Client: The target is a histidine phosphatase family protein.

Target sequence: MTTIGLIRHGSTEWNLLGKIQGALDTELTEEGREQARRLGTRLRGEAWDGIISSDLKRAKESAQLISERSGIPIAGTDGRLREKGFGQVEGTTLQERLDRWGPDWLQLELGGETDEQVRSRWLSFYADLSVKYPRSRMLIVSHGAFIGRALETMRLERRDDPLTNASLTIVRQGTAVWECTLYNCTEHLIV

Starting minibinder: MLSPDERDILRRLERYARARPDLFLPSARTYVQFWVRRGELPARVYPEVRRFVEARDQAAVIEVLMRNLSKRQLYAILDELDAN

Computed backbone of the complex, before any changes:
């Protein structure tokens, strides 16, 4: 049975500004880097076989910092782990979106991905992961919307408990169902 | 008594306000201002929400939102927060 630790990357300046990032290659803040380091320290001594991340800088750097502090090796990156694409609204603030497209901007065809497309990328990635790393414990560093869609395929998504930057969610594939043993945990961030 | 949808909305707003107050408070203010300017909310709602945002009183902001906004308007705020 494979165990997956799903990690949302650390904070970016655009998270703080409420600017939609999507597929844009934004960078961590120093606070975001510290979040990743604290998670790495928490994971030290835990039995994880490797870390795979999105190829976007914020996820990749989070994974590197986690690896440095935990000793868990980087196994690679995969573009299928990128954030949901938001098309034309990437790089915009809420005020800009309201001024330009109005409050229903999410319902407009602005070049983003559908949730089904995001779920399909996860299923494709996991099929390959389960063949390459059977019966393993793997950390996956990715993004909020992506992880939410992945959890939907497992029937584990919790819309009323949004994932925090640098949070850890642990899921395990059973024979017939997925099990969540830890959700949106931020104990490592508490001072 | 809140409906199941209203309970879900409230729970999500409370979680965002607690986890991301620096995103939640400005988003709530911006949406309320937008709808007041378009006549989709009473004019009195914006000064009320602005006062509580400036005080960083997340619970009071949530109360203003739940009392004055439609479900569609509340879901628009939640969708914005989810996108960030």
């Amino acid at each position: 049975m494979t165990t997956i630790g799903l990690i949302r990357h650390g904070s970016t300046e655009w998270n703080l500004l409420g600017k939609i990032q999507g597929a844009l290659d934004t960078e961590l803040t120093e606070e975001g880097r510290e979040q990743a380091r604290r998670l790495g320290t928490r994971l030290r001594g835990e039995a994880w076989d490797g870390i795979i991340s999105s190829d976007l800088k914020r996820a990749k750097e989070s994974a590197q910092l986690i690896s440095e502090r935990s000793g868990i090796p980087i196994a690679g990156t995969d573009g299928r782990l990128r954030e949901k694409g938001f098309g034309q609204v990437e790089g915009t603030t809420l005020q800009e979106r309201l001024d330009r497209w109005g409050p229903d901007w999410l319902q407009l065809e602005l070049g983003g991905e559908t949730d089904e497309q995001v779920r399909s990328r996860w299923l494709s990635f996991y099929a390959d992961l389960s063949v390459k790393y059977p019966r393993s414990r793997m950390l996956i560093v990715s993004h909020g919307a992506f992880i939410g869609r992945a959890l939907e395929t497992m029937r584990l998504e919790r819309r009323d408990d949004p994932l925090t930057n640098a949070s850890l969610t642990i899921v395990r594939q059973g024979t017939a169902v997925w099990e969540c043993t830890l959700y949106n945990c931020t104990e490592h961030l508490i001072v | 008594m809140l409906s199941p949808d209203e309970r879900d909305i409230l729970r999500r707003l409370e979680r965002y306000a607690r986890a991301r107050p620096d995103l939640f408070l400005p988003s709530a203010r911006t949406y309320v201002q937008f709808w007041v300017r378009r006549g989709e909310l009473p004019a009195r709602v914006y000064p009320e929400v602005r006062r509580f945002v400036e005080a960083r009183d997340q619970a009071a902001v949530i109360e203003v939102l739940m009392r004055n906004l439609s479900k569609r308007q509340l879901y628009a705020i939640l969708d914005e927060l989810d996108a960030n």

Consultant: All structures and outcomes here are predictions, not measurements, and real binding may differ.

Client: What's the predicted outcome of swapping binder alanine 19 to arginine and leucine 23 to phenylalanine?

Consultant: No meaningful shift, so the parent sequence stays. Both originals only graze the target. Arg19 adds a salt bridge to target Asp161 and Phe23 rests against target Gly18, without evident benefit.

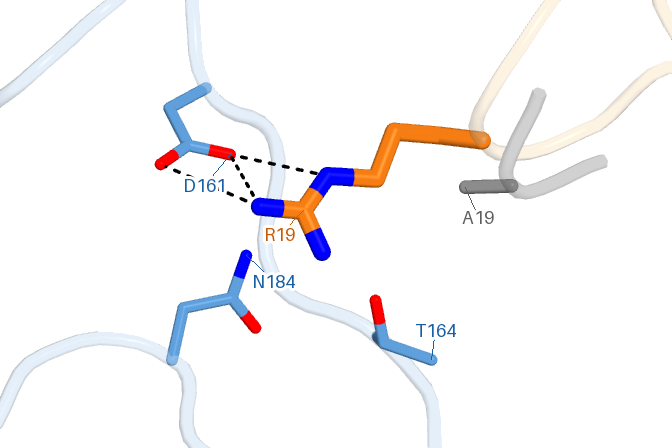
Alanine 19 to arginine near target Asp161 and Thr164, with the old side chain gray, the new orange and target residues blue. Each close-up shows one of several predicted models, with close polar atoms joined by dashes; the text goes by what most predictions agree on, which may be fewer bonds.

Client: Tell me whether the mutant with arginine 12 to methionine and serine 27 to alanine gains or loses affinity.

Consultant: Neither; predicted affinity is about the same, and neither swap is kept. Met12 removes a positive charge beside target Arg159 but also loses contact with it, perhaps an even trade. Position 27 still just brushes target Leu94.

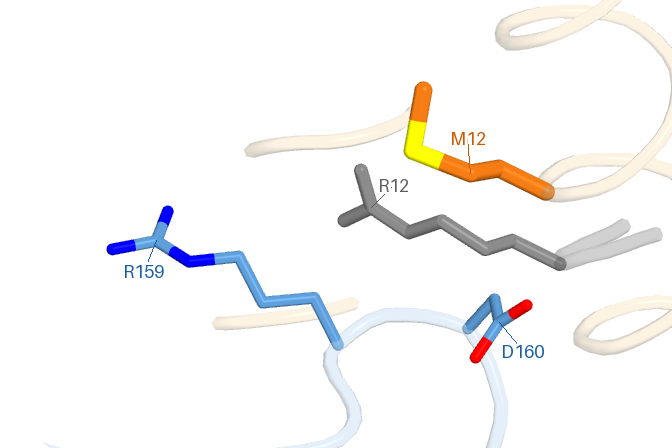
Arginine 12 to methionine beside target Arg159 and Asp160.

Client: Does swapping threonine 30 to leucine and tyrosine 31 to phenylalanine strengthen binding?

Consultant: Yes, predicted binding strengthens, and this becomes the parent sequence. Both helix 2 positions keep their contacts among target Leu94, Gln95 and Leu98, and Phe31 adds target Pro103. Shedding hydroxyls probably suits this greasy patch, though either swap could be responsible.

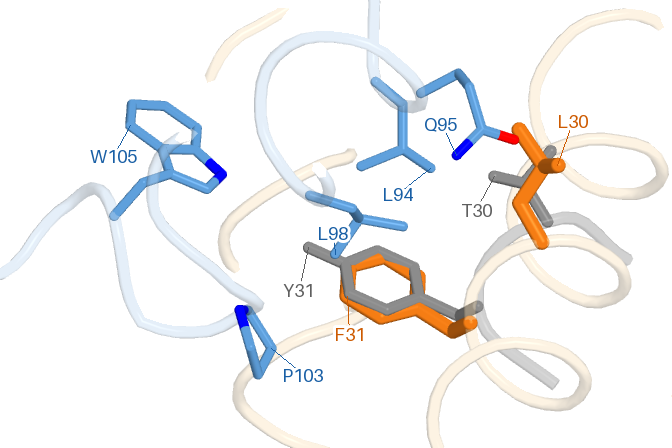
Threonine 30 to leucine and tyrosine 31 to phenylalanine, with target Leu94, Leu98 and Pro103.

Client: Gain, loss or no change from arginine 15 to asparagine with glutamate 80 to methionine?

Consultant: A large predicted loss. Asn15 keeps a hydrogen bond to target Asp160's backbone, and Met80 still touches target Leu94. But these neutral residues give up salt bridges to target Asp161 and Arg97, the likely cost.

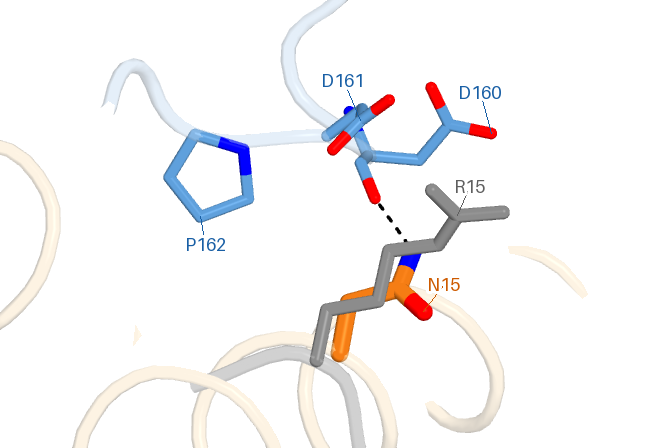
Arginine 15 to asparagine beside target Asp160, Asp161 and Pro162.

Client: Would arginine 12 to leucine with glutamate 80 to arginine make a stronger or weaker candidate?

Consultant: Much weaker, the predictions suggest, with no reliable placement on the target. Arg80 would put a positive charge where Glu80 pairs with target Arg97, so repulsion is plausible, though Leu12 may contribute.

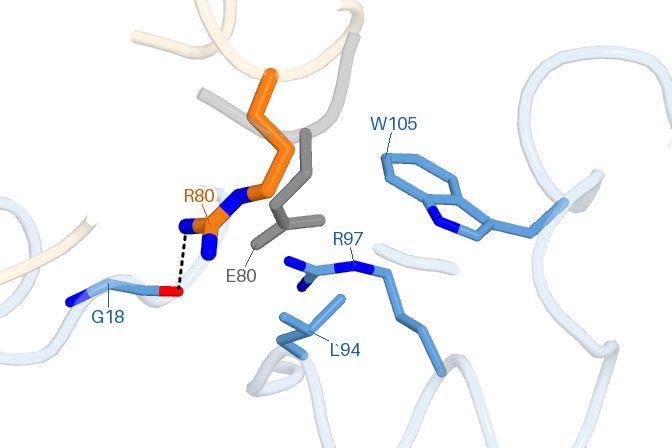
Glutamate 80 to arginine, with target Leu94, Arg97 and Trp105.

Client: What's the binding outcome of leucine 30 to valine with alanine 76 to glycine?

Consultant: A predicted reduction. The shorter Val30 still meets target Leu94 and Gln95, but binder Phe31 loses target Pro103. Gly76 gives up a glancing contact with that proline and may loosen helix 5.

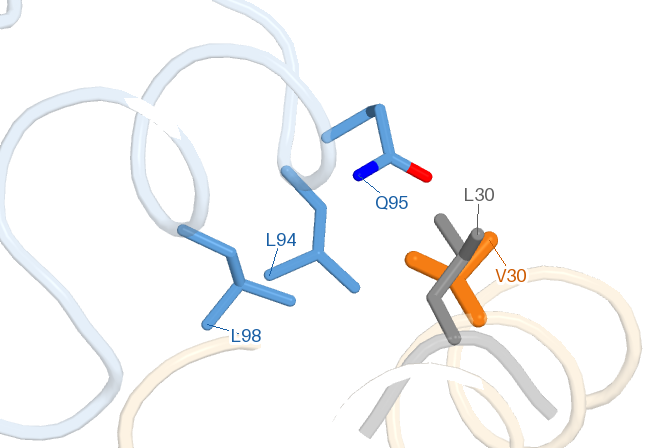
Leucine 30 to valine beside target Leu94, Gln95 and Leu98.

Client: Tell me whether tyrosine 16 to isoleucine with serine 27 to valine gains or loses affinity.

Consultant: It loses a lot of predicted affinity. Ile16 still touches target Pro162 and Val27 settles against target Leu94, while binder Phe34 shifts from target Leu98 to Gly102. A flat ring may suit Pro162 better, but the contacts don't explain so large a drop.

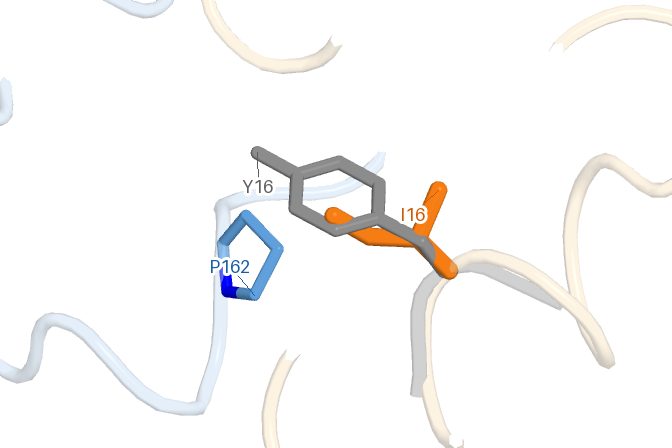
Tyrosine 16 to isoleucine beside target Pro162.

Client: Does leucine 30 to histidine with phenylalanine 34 to leucine strengthen binding?

Consultant: No, predicted binding gets far weaker, and the bound arrangement is uncertain. In the parent sequence, these residues cover target Leu94, Gln95, Leu98 and Pro103. A polar histidine and a smaller leucine may cover that surface poorly.

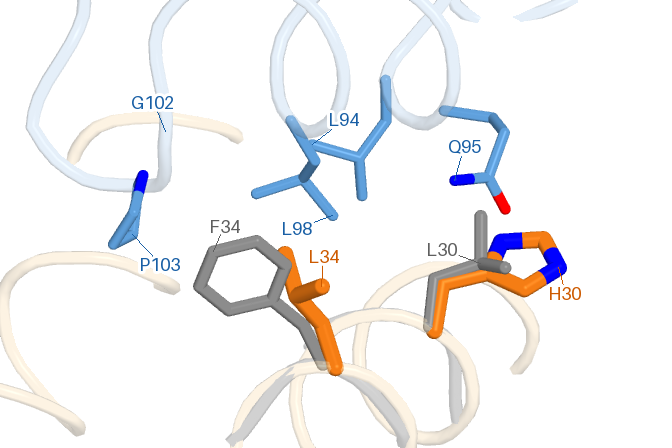
Leucine 30 to histidine and phenylalanine 34 to leucine, overlaid on the parent's pose near target Leu94, Leu98 and Pro103.

Client: Gain, loss or no change from arginine 11 to glutamine with alanine 83 to arginine?

Consultant: A large predicted loss. Gln11 forfeits the salt bridge to target Asp160. Arg83 stays against target Ile20 and Phe86 and trades Trp105 for Leu106, bringing bulk and charge to a nonpolar spot. Either could hurt.

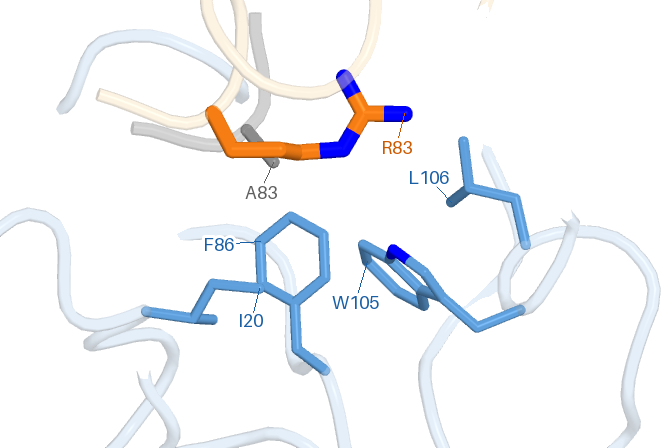
Alanine 83 to arginine among target Ile20, Phe86, Trp105 and Leu106.

Client: Would phenylalanine 31 to glutamate with glutamate 80 to proline make a stronger or weaker candidate?

Consultant: Far weaker, as modelled, with no trustworthy bound structure. Glu31 would put charge against target Leu94, Leu98 and Pro103, while Pro80 cannot pair with target Arg97 and may distort helix 5.

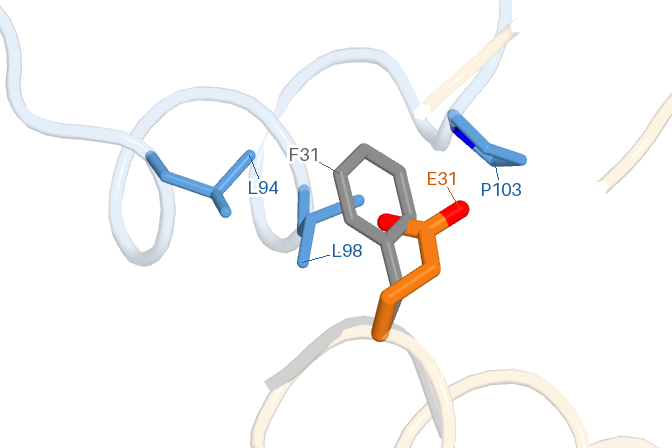
Phenylalanine 31 to glutamate, overlaid on the parent's pose near target Leu94, Leu98 and Pro103.

Client: What's the binding outcome of arginine 20 to tyrosine with asparagine 84 to histidine?

Consultant: A predicted improvement, and both loop swaps join the parent sequence. Where Arg20 hydrogen-bonds to target Asn15's backbone, Tyr20 bonds to target Arg8 and the backbones of Leu163 and Asn165. His84 keeps contacts with target Arg8 and Gly18 and adds Lys19 and Ile20. Both rings may fit this region more closely.

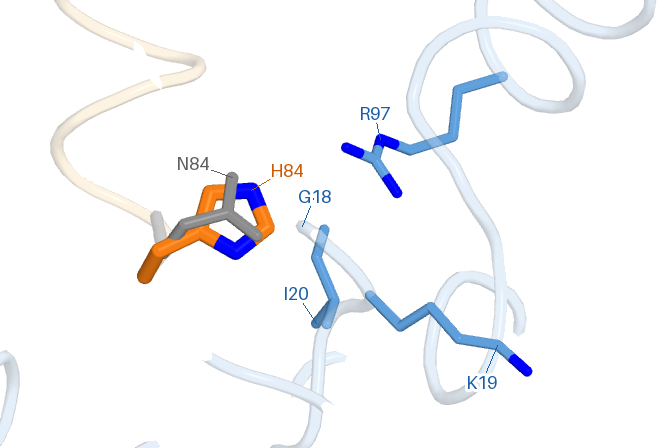
Asparagine 84 to histidine beside target Gly18, Lys19 and Ile20.

Client: Tell me whether the mutant with arginine 15 to isoleucine and phenylalanine 31 to proline gains or loses affinity.

Consultant: It loses predicted affinity heavily, and the binder sits differently. Ile15 lands on target Leu94, with the Asp161 salt bridge gone. Pro31 leaves the greasy patch, only skims target Arg159 and may disrupt helix 2.

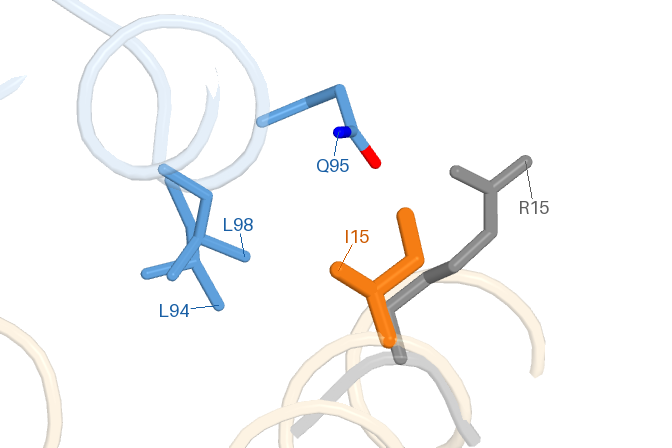
Arginine 15 to isoleucine, with the parent overlaid on the new pose near target Leu94, Gln95 and Leu98.

Client: Does tyrosine 16 to tryptophan with phenylalanine 34 to leucine strengthen binding?

Consultant: No, predicted binding gets weaker. Trp16 retains target Pro162, and Leu34 retains target Leu98 and Pro103, while binder Tyr20's hydrogen bonds shift. Shape may matter, but the contacts give no clear cause.

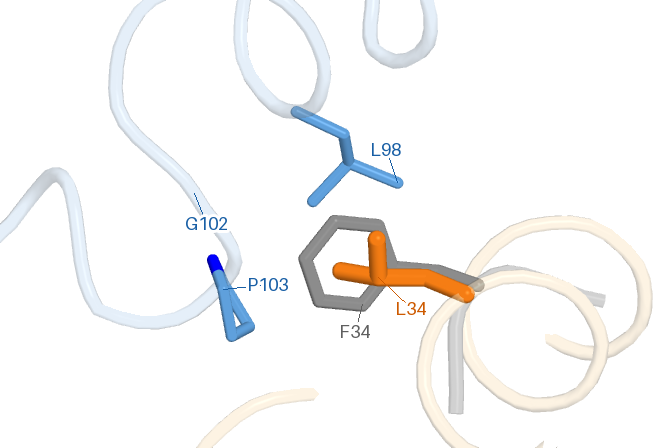
Phenylalanine 34 to leucine beside target Leu98, Gly102 and Pro103.

Client: Gain, loss or no change from tyrosine 20 to asparagine with glutamate 80 to tryptophan?

Consultant: A large predicted loss, leaving the binder's position unresolved. Asn20 may be too short for tyrosine's hydrogen bonds, and bulky Trp80 lacks the carboxylate that engages target Arg97 and Trp105.

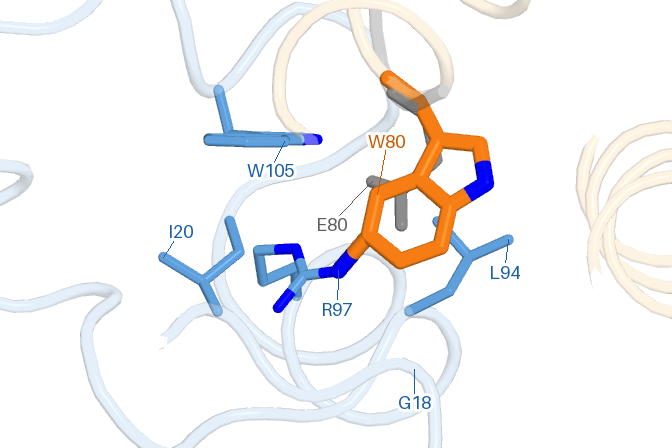
Glutamate 80 to tryptophan, with target Leu94, Arg97 and Trp105.

Client: Would aspartate 8 to methionine with alanine 19 to leucine make a stronger or weaker candidate?

Consultant: Neither; it is predicted to be about equivalent, so the parent sequence stands. Met8 grazes target Asp160, as aspartate does, plus Arg159, and Leu19 just reaches target Thr164. Both positions seem peripheral.

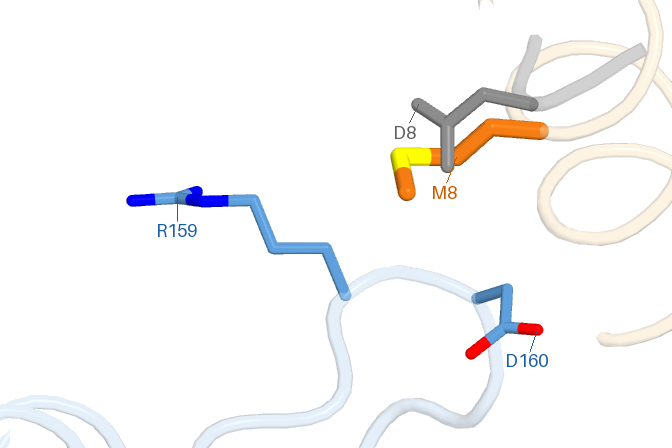
Aspartate 8 to methionine near target Arg159 and Asp160.

Client: What's the binding outcome of proline 26 to arginine with alanine 76 to arginine?

Consultant: A predicted improvement, and both swaps are kept. The originals make little or no contact. Arg26 hydrogen-bonds to target Leu16's backbone, while Arg76 lies against target Pro103 and forms a salt bridge with Asp104. Longer reach plausibly helps at either position.

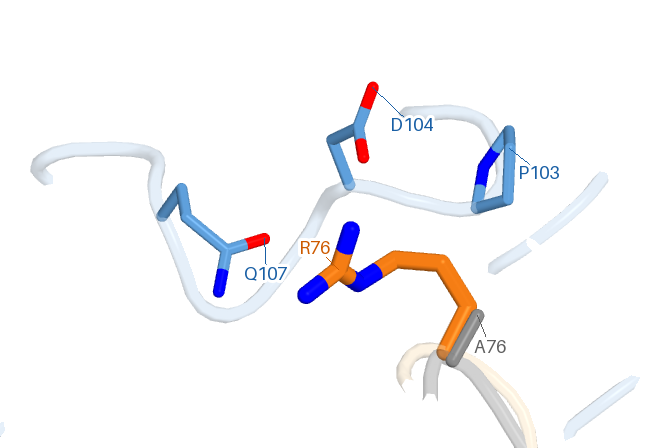
Alanine 76 to arginine beside target Pro103, Asp104 and Gln107.

Client: Which design is best overall?

Consultant: That mutant, predicted to bind far better than the start. It carries Tyr20, Arg26, Leu30, Phe31, Arg76 and His84: MLSPDERDILRRLERYARAYPDLFLRSARLFVQFWVRRGELPARVYPEVRRFVEARDQAAVIEVLMRNLSKRQLYRILDELDAH

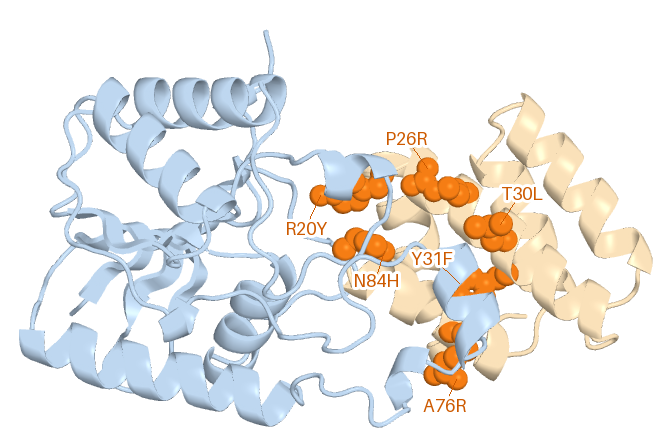
The final complex, with the target pale blue, the binder pale orange and side chains that differ from the start as orange spheres.

Client: What does this target want from a binder?

Consultant: The predictions favor hydrophobic binder residues Leu30, Phe31, Phe34 and Trp35 over target Leu94, Leu98 and Pro103, and Tyr16 on target Pro162. They also favor matched charges: Arg11 and Arg15 facing target Asp160 and Asp161, Arg72 and Arg76 facing target Asp104, and Glu80 facing target Arg97. Binder Tyr20, Arg26 and His84 supply hydrogen bonds around target Arg8 and Leu16.

Swaps come in pairs, so individual roles remain inferences. Still, the predictions argue against removing salt bridges, putting polar residues on the greasy patch, crowding binder Ala83, or introducing proline or glycine into the contacting helices. Larger side chains at binder positions 8, 19 and 23 appear to add little.